Client: What is the target?

Consultant: It is a phosphopantetheine-binding protein from Paenibacillus, possibly just one domain of it. The binder is a nanobody. Every structure and binding effect discussed here is computed, and none is measured.

Client: Here is the target sequence: MGNVEQIVLNSYRKVLEDSGRDTNVSLDVVIGRNTGLDSLGLVNLMVEIEEALDITLESVLIEIRQSIMLFELVPLVERALKESMS

And the starting nanobody: QVQLVESGGGLVQAGDSLRLSCAASGLTFSPYVMGWFRQAPGREREFVASIRSDGRASYGTDSVKGRFAISRDNAKNTMYLQMNSLKPEDTAVYYCAAVVRTSGGLSYRYWGQGTQVTVSS

Co-folded model of the target and the binder:
């Protein structure tokens, strides 16, 4: 499934653009302050994803907060999306 | 089949050092990233440190940075956490985590059972 992957990437680029950072990025990044994904950045990212997919990420919030790499969000978002369709 | 086994926990005094190990078995390839989390009673599990297969490390808080050092041996699929200048607030169950990526772009997260670290004042 490439659609969720692309949405997470686009949402990340929006968070970076809004914070004045370089948007030439991939999902192969460590979640943290140095990559623009401190606590506020991560919340902003989740909001962007929720808006793009018209879903809530509440069911996967704890797992998102325990992620090390940004790409780990893809299967979590996919699960939340699947749950919203049932 | 994938198992993460932590070792090296125990009871120590403030100011002591301790070295944790996490061995991963049941994997064909080295985990993409391995990490340590910890959980004290009544608190959420928190990120301590991680290390990518290329050796790049990240640390969760400034209070851990400079006291803890993460390393890994890819040939053994084993990760280490050297903890120096231990404080009572470092008391927690320490959990190993490993993230595997497949050729299809999927990722999987595995957890160990945890090892207790207790730092007495």
């Amino acid at each position: 499934m490439g659609n969720v992957e692309q949405i997470v990437l686009n949402s990340y680029r929006k968070v970076l653009e809004d914070s004045g950072r370089d948007t030439n990025v991939s999902l192969d990044v460590v979640i943290g302050r140095n990559t623009g994904l401190d606590s506020l950045g991560l919340v902003n990212l989740m909001v962007e994803i929720e808006e793009a997919l018209d879903i809530t990420l509440e069911s996967v919030l704890i797992e998102i907060r325990q992620s090390i790499m940004l790409f780990e969000l893809v299967p979590l978002v996919e699960r939340a999306l699947k749950e919203s369709m049932s | 089949q994938v198992q993460l086994v932590e070792s090296g926990g125990g009871l120590v005094q403030a100011g002591d050092s301790l070295r944790l190990s996490c061995a991963a078995s049941g994997l064909t390839f080295s985990p993409y990233v391995m990490g340590w989390f910890r959980q004290a009673p009544g608190r959420e599990r928190e990120f301590v440190a991680s290390i990518r297969s290329d050796g790049r490390a990240s640390y969760g808080t400034d209070s851990v940075k400079g006291r803890f050092a993460i390393s890994r041996d890819n040939a053994k699929n084993t990760m280490y956490l050297q903890m120096n200048s231990l404080k009572p607030e470092d008391t927690a169950v320490y959990y190993c985590a490993a993230v595997v990526r497949t050729s299809g772009g999927l990722s999987y997260r595995y957890w160990g059972q945890g090892t207790q670290v207790t730092v007495s004042s």

Where is the site?

Consultant: Numbering each chain sequentially, without an antibody scheme, it spans the target's helical R65, Q66, F71 and E72 and loop residues including D28, I68 and M69. Hydrophobic side chains lie among charged and polar ones, facing the nanobody's three CDR loops and part of its framework.

Client: What does R109E in CDR3 do?

Consultant: It is predicted to impair binding severely. The binder's R109 forms a salt bridge with the target's E72 and a hydrogen bond to the Q66 backbone. Glutamate can supply neither, which may explain why the design has no reliable pose.

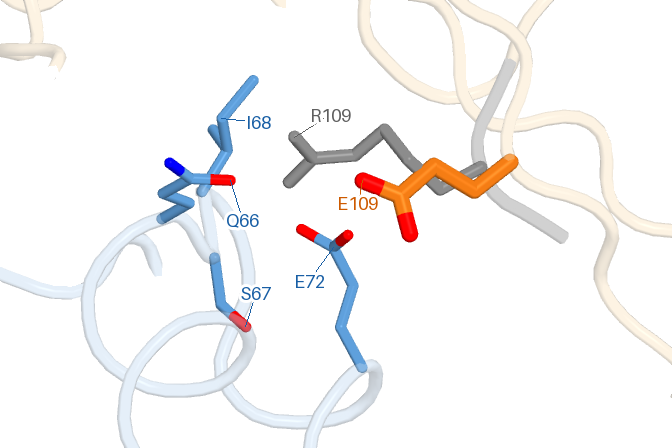
R109E overlaid on the parent pose near the target's Q66 and E72, with the old side chain gray, the new one orange and target residues blue. The close-ups each come from a single predicted structure, whose polar contacts are dashed; the description keeps to bonds found in a majority of the models.

Client: And R109E together with V99A and R101K, all in CDR3?

Consultant: Predicted binding is again greatly reduced, with no dependable placement. The binder's V99 rests against the target's F71 and E72, and its R101 against F71. Shorter side chains could weaken that packing, but R109E alone already causes a large drop.

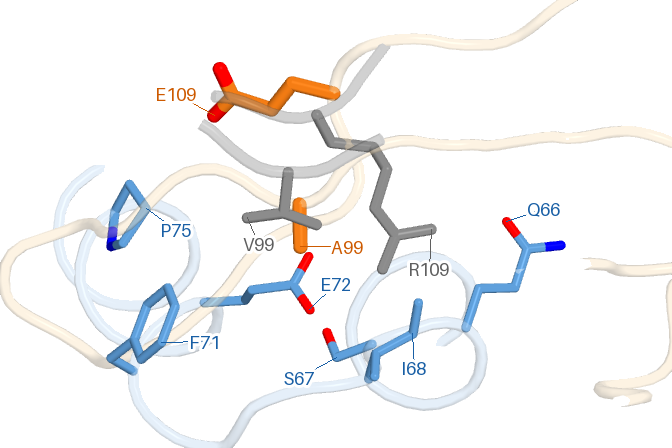
R109E and V99A overlaid on the parent pose near the target's Q66, F71 and E72.

Client: What about R52G in CDR2 with S107A in CDR3?

Consultant: This design is predicted to bind far worse. Glycine gives up R52's salt bridge to the target's D28, while alanine touches the target's F71 as serine does. The missing bridge is the likelier cause, though neither substitution appears alone.

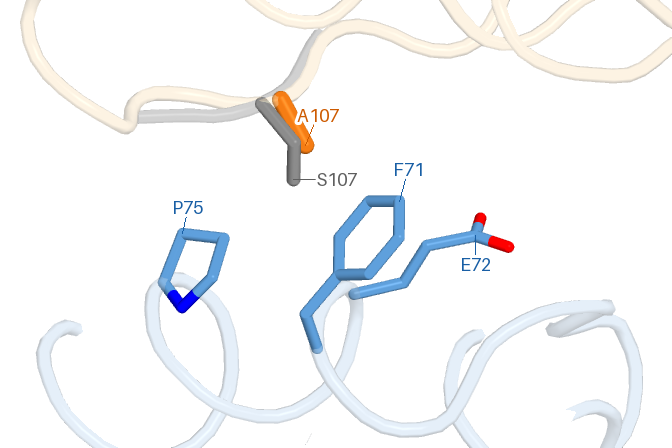
S107A with the target's F71, E72 and P75.

Client: How does G35D in CDR1 fare with R109K?

Consultant: The pair is expected to reduce affinity sharply, and the pose is uncertain. The binder's G35 only grazes the target's I68, so aspartate may force a charge against a hydrophobic surface. Lysine keeps R109's charge but may not reproduce its hydrogen bonding.

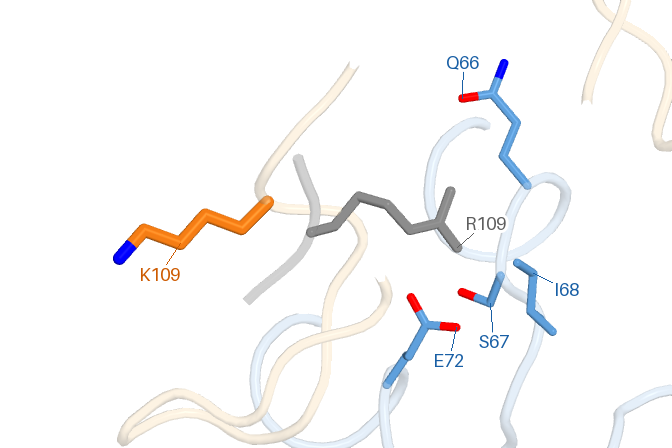
R109K overlaid on the parent pose near the target's Q66 and E72.

Client: What happens with R56T in CDR2 and A97K in CDR3?

Consultant: They are predicted to improve binding, and this design becomes the parent sequence. Where A97 has no lasting contact, lysine hydrogen-bonds to the target's Q66 backbone, lies along I68 and forms a salt bridge with E72. Its hydrocarbon stem and charged tip suit that mixed surface. The binder's S58 also gains contact with the target's V30. Position 56 stays clear of the target, so K97 is the probable, though not isolated, contributor.

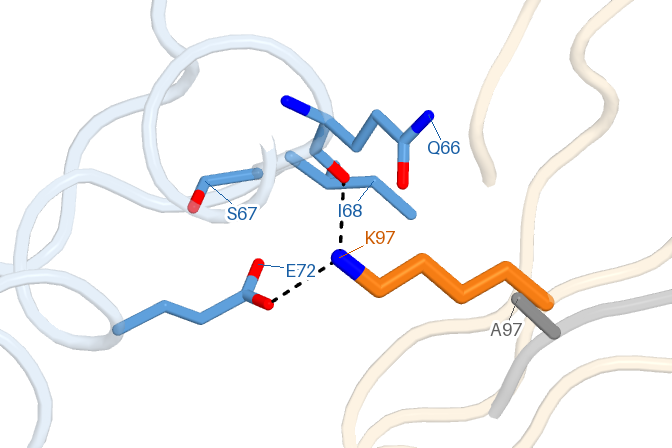
A97K with the target's Q66, S67, I68 and E72.

Client: And S58A in CDR2?

Consultant: It is inferior by the score. Serine sits against the target's V30, whereas alanine scarcely reaches it, and the binder's framework F47 loses contact with the target's I68. Removing the hydroxyl seems to loosen this edge.

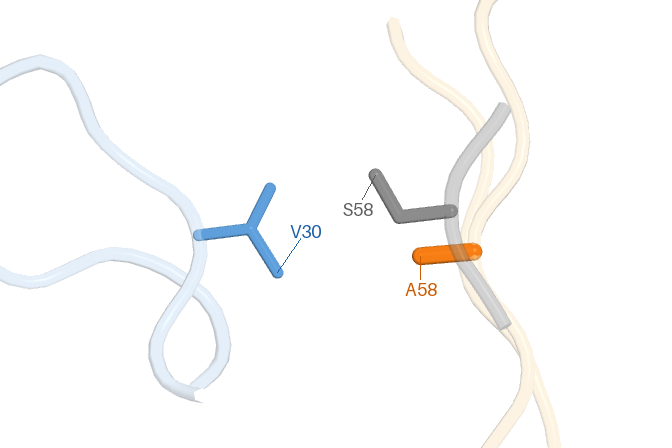
S58A with the target's V30.

Client: What about F29S, S53W and L106G, one in each CDR?

Consultant: This design is predicted to bind better and becomes the parent sequence. None of these positions touches the target consistently, before or after. The binder's Y32 regains the packing against the target's D28 that it has in the starting design. Altered loop shape is possible, but the contacts do not single out a cause.

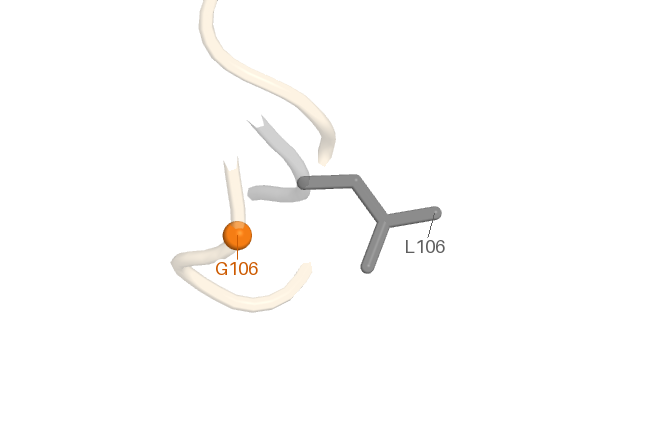
L106G, with no target residue close enough to draw.

Client: Does Y59F in CDR2 matter?

Consultant: Predicted binding is essentially unchanged. Neither ring engages the target, so the hydroxyl appears dispensable. The parent sequence keeps tyrosine.

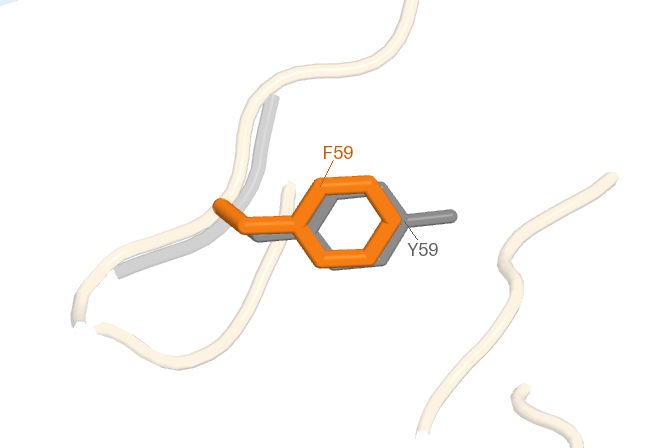
Y59F, with no target residue close enough to draw.

Client: How about Y32R in CDR1 with S58E?

Consultant: Together they are expected to reduce affinity. The binder's Y32 hydrogen-bonds to the target's D28 and packs against D28 and F71. Arginine keeps the F71 contact and forms a salt bridge with D28, as the binder's R101 now does too. E58 still meets the target's V30. The new bridges may not repay losing the ring or putting an acid beside valine.

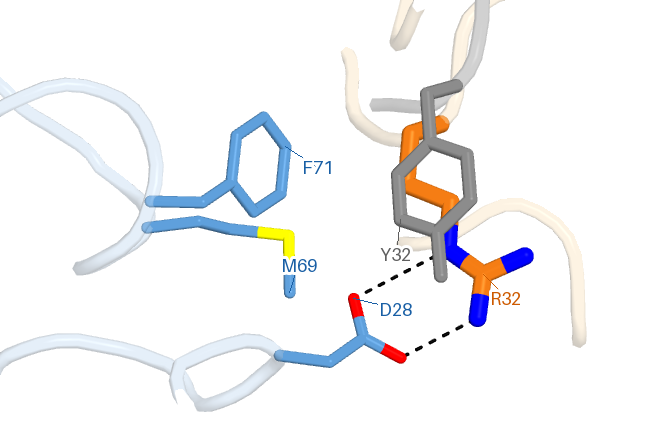
Y32R with the target's D28, M69 and F71.

Client: And G104P with S107K in CDR3?

Consultant: The design is far inferior by the score. The nanobody shifts on the target, and lysine loses serine's contact with the target's F71. Position 104 touches nothing steadily in either form, but proline restricts the backbone and could reshape the loop.

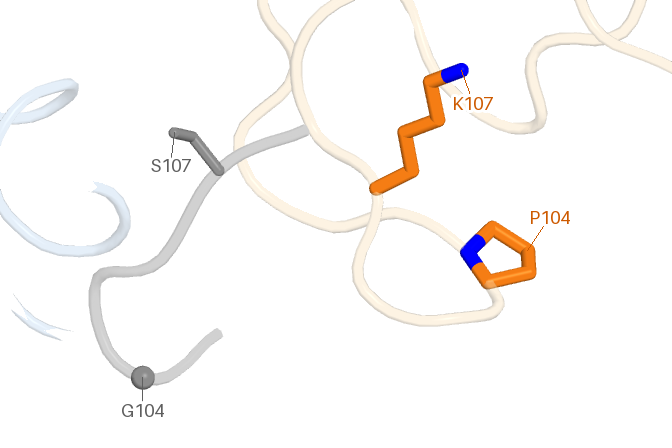
S107K and G104P, with the earlier binder overlaid on this design's pose and no target residue close enough to draw.

Client: What does R109D do?

Consultant: It is predicted to improve binding and joins the parent sequence. By this stage R109 merely rests against the target's L76, while the binder's K97 engages Q66 and E72. That takeover may be why an acid is acceptable here now, unlike R109E earlier. The gain itself is unexplained by the contacts, since aspartate lies near the like-charged E72.

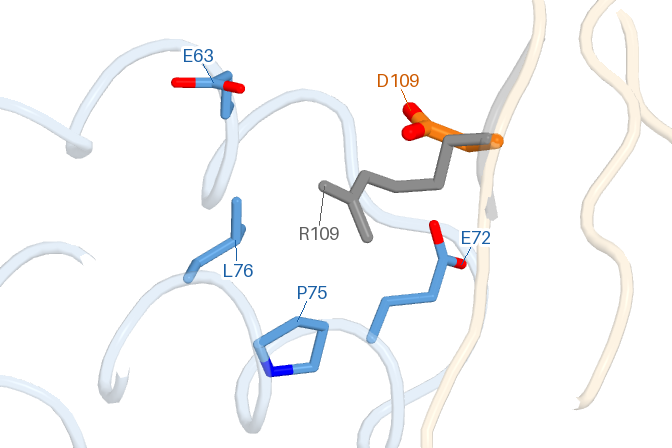
R109D with the target's E63, E72, P75 and L76.

Client: What about Y32K, V99I and, in CDR2, S50Y?

Consultant: Predicted binding is greatly reduced, and no trustworthy pose emerges. Lysine removes the ring that meets the target's D28 and F71. The other substitutions add bulk where S50 already touches the target's I68, and V99 its F71 and E72, so crowding is plausible.

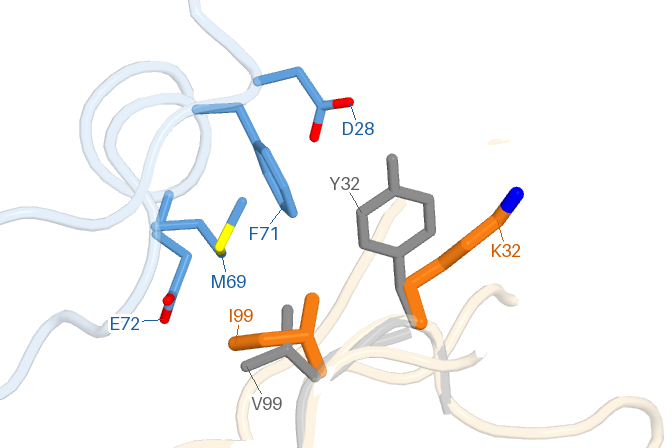
Y32K and V99I overlaid on the parent pose near the target's D28, F71 and E72.

Client: And Y32I and V33I in CDR1, with S50I?

Consultant: This design is predicted to bind much worse, in a different orientation. Position 32 trades the target's D28 and F71 for I68, while position 50 moves from I68 to F71 and E72. I33 keeps valine's contacts with I68 and M69. Extra hydrophobicity apparently cannot replace the original fit and tyrosine's hydrogen bond.

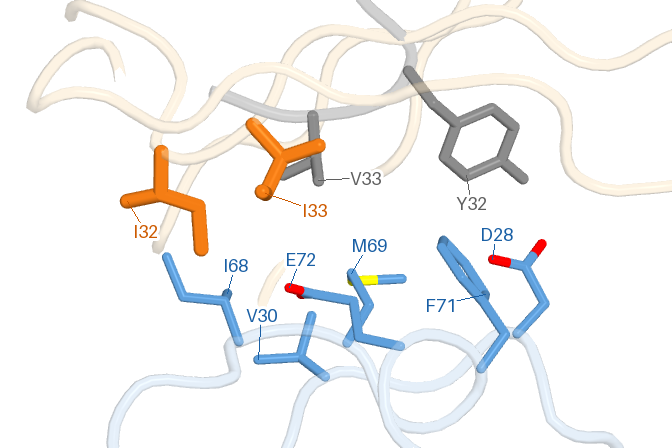
V33I and Y32I with the target's D28, I68, M69 and F71.

Client: How does S50F do alone?

Consultant: It is expected to reduce affinity greatly. Phenylalanine keeps serine's contact with the target's I68 and adds V30, but the binder's V33 loses the target's M69, and its K97 loses I68. The large ring probably props its neighbors away from the surface.

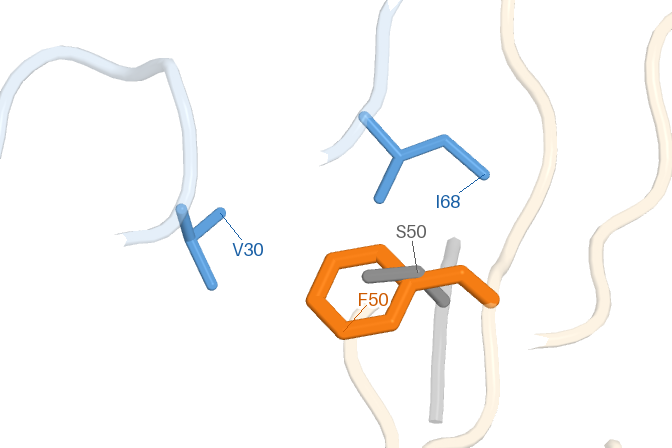
S50F with the target's V30 and I68.

Client: What about R101W with S107L?

Consultant: They are predicted to impair binding severely, leaving the pose unresolved. Both original residues lean on the target's F71. Tryptophan and leucine might suit an aromatic partner chemically, but together they may be too bulky here.

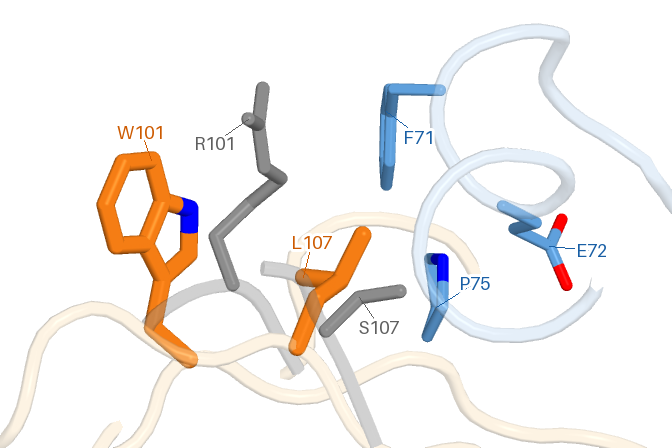
S107L and R101W overlaid on the parent pose near the target's F71, E72 and P75.

Client: And S58K, V99T and R101K?

Consultant: The design is far inferior by the score and has no convincing placement. Lysine at 58 brings a long, charged chain where serine meets the target's V30. Threonine adds polarity by the target's F71, where K101 also lacks arginine's flat guanidinium. Any of these could contribute.

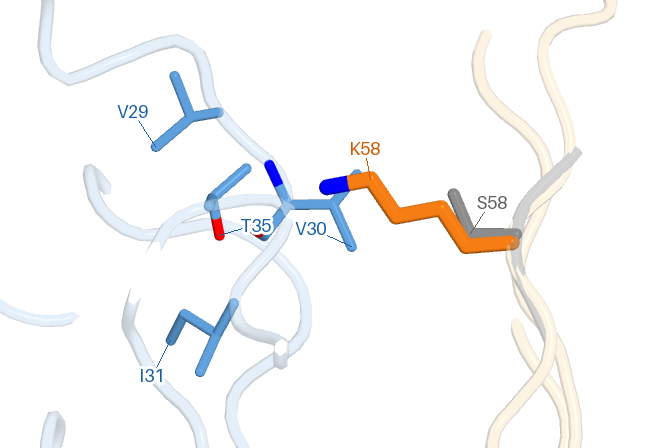
S58K overlaid on the parent pose near the target's V29, V30, I31 and T35.

Client: What happens with Y32K and R101Y?

Consultant: Predicted binding is sharply reduced, with no reliable pose. Both parent residues contact the target's F71, and Y32 also hydrogen-bonds to D28. Exchanging the places of a ring and a positive charge preserves the overall chemistry, but presumably not the geometry.

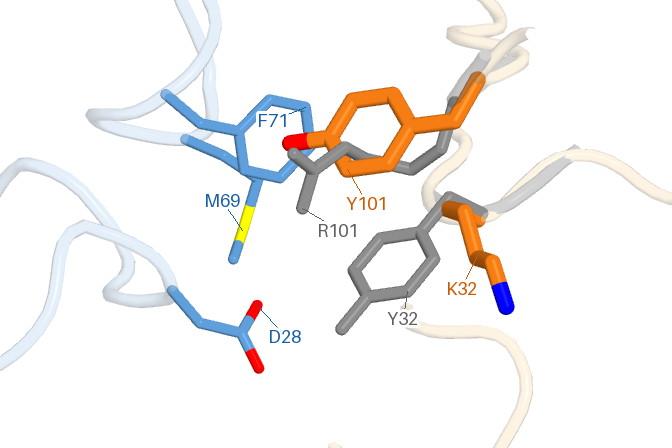
Y32K and R101Y overlaid on the parent pose near the target's D28, M69 and F71.

Client: How about S50N with R52I?

Consultant: This design is predicted to bind worse. Asparagine still touches the target's I68, but isoleucine exchanges R52's salt bridge with D28 for packing on V30. The binder's Y32 loses its D28 hydrogen bond and gains contact with M69. R101 now bridges to D28, apparently without fully compensating.

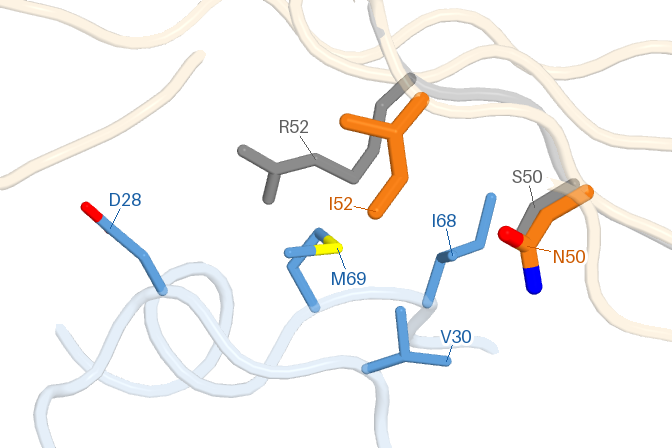
S50N and R52I with the target's D28, V30, I68 and M69.

Client: Which design comes out best overall?

Consultant: The one carrying F29S, S53W, R56T, A97K, L106G and R109D. It is predicted to bind far better than the starting nanobody, with a confidently modelled interface.

Its sequence is: QVQLVESGGGLVQAGDSLRLSCAASGLTSSPYVMGWFRQAPGREREFVASIRWDGTASYGTDSVKGRFAISRDNAKNTMYLQMNSLKPEDTAVYYCKAVVRTSGGGSYDYWGQGTQVTVSS

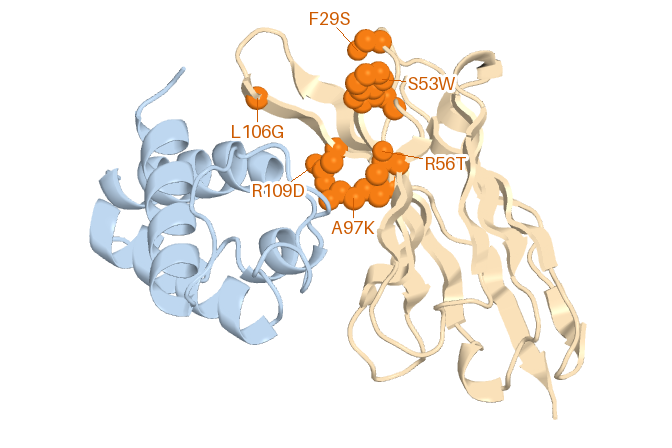
The whole final complex, with the target pale blue, the binder pale orange and side chains differing from the start as orange spheres.

Client: So what does this target want from a binder?

Consultant: The predictions favor a positive side chain reaching the target's E72 and Q66 backbone, best supplied here by K97. At the target's D28, they favor R52's salt bridge and Y32's hydrogen bond.

The target's hydrophobic patch seems to reward fit over bulk. The binder's V33 covers I68 and M69, small serines at 50 and 58 meet I68 and V30, and Y32, V99, R101 and S107 gather around F71. In the framework, F37, F47 and W111 pack against the Q66 and I68 region, and E44 pairs with the target's R65.

The predictions argue against a large residue at 50, trimming S58 to alanine, and an acid at 109 without K97 in place. Designs replacing Y32 or R52, or enlarging the residues around F71, also fare worse, though always with several substitutions at once, so those cautions are less certain.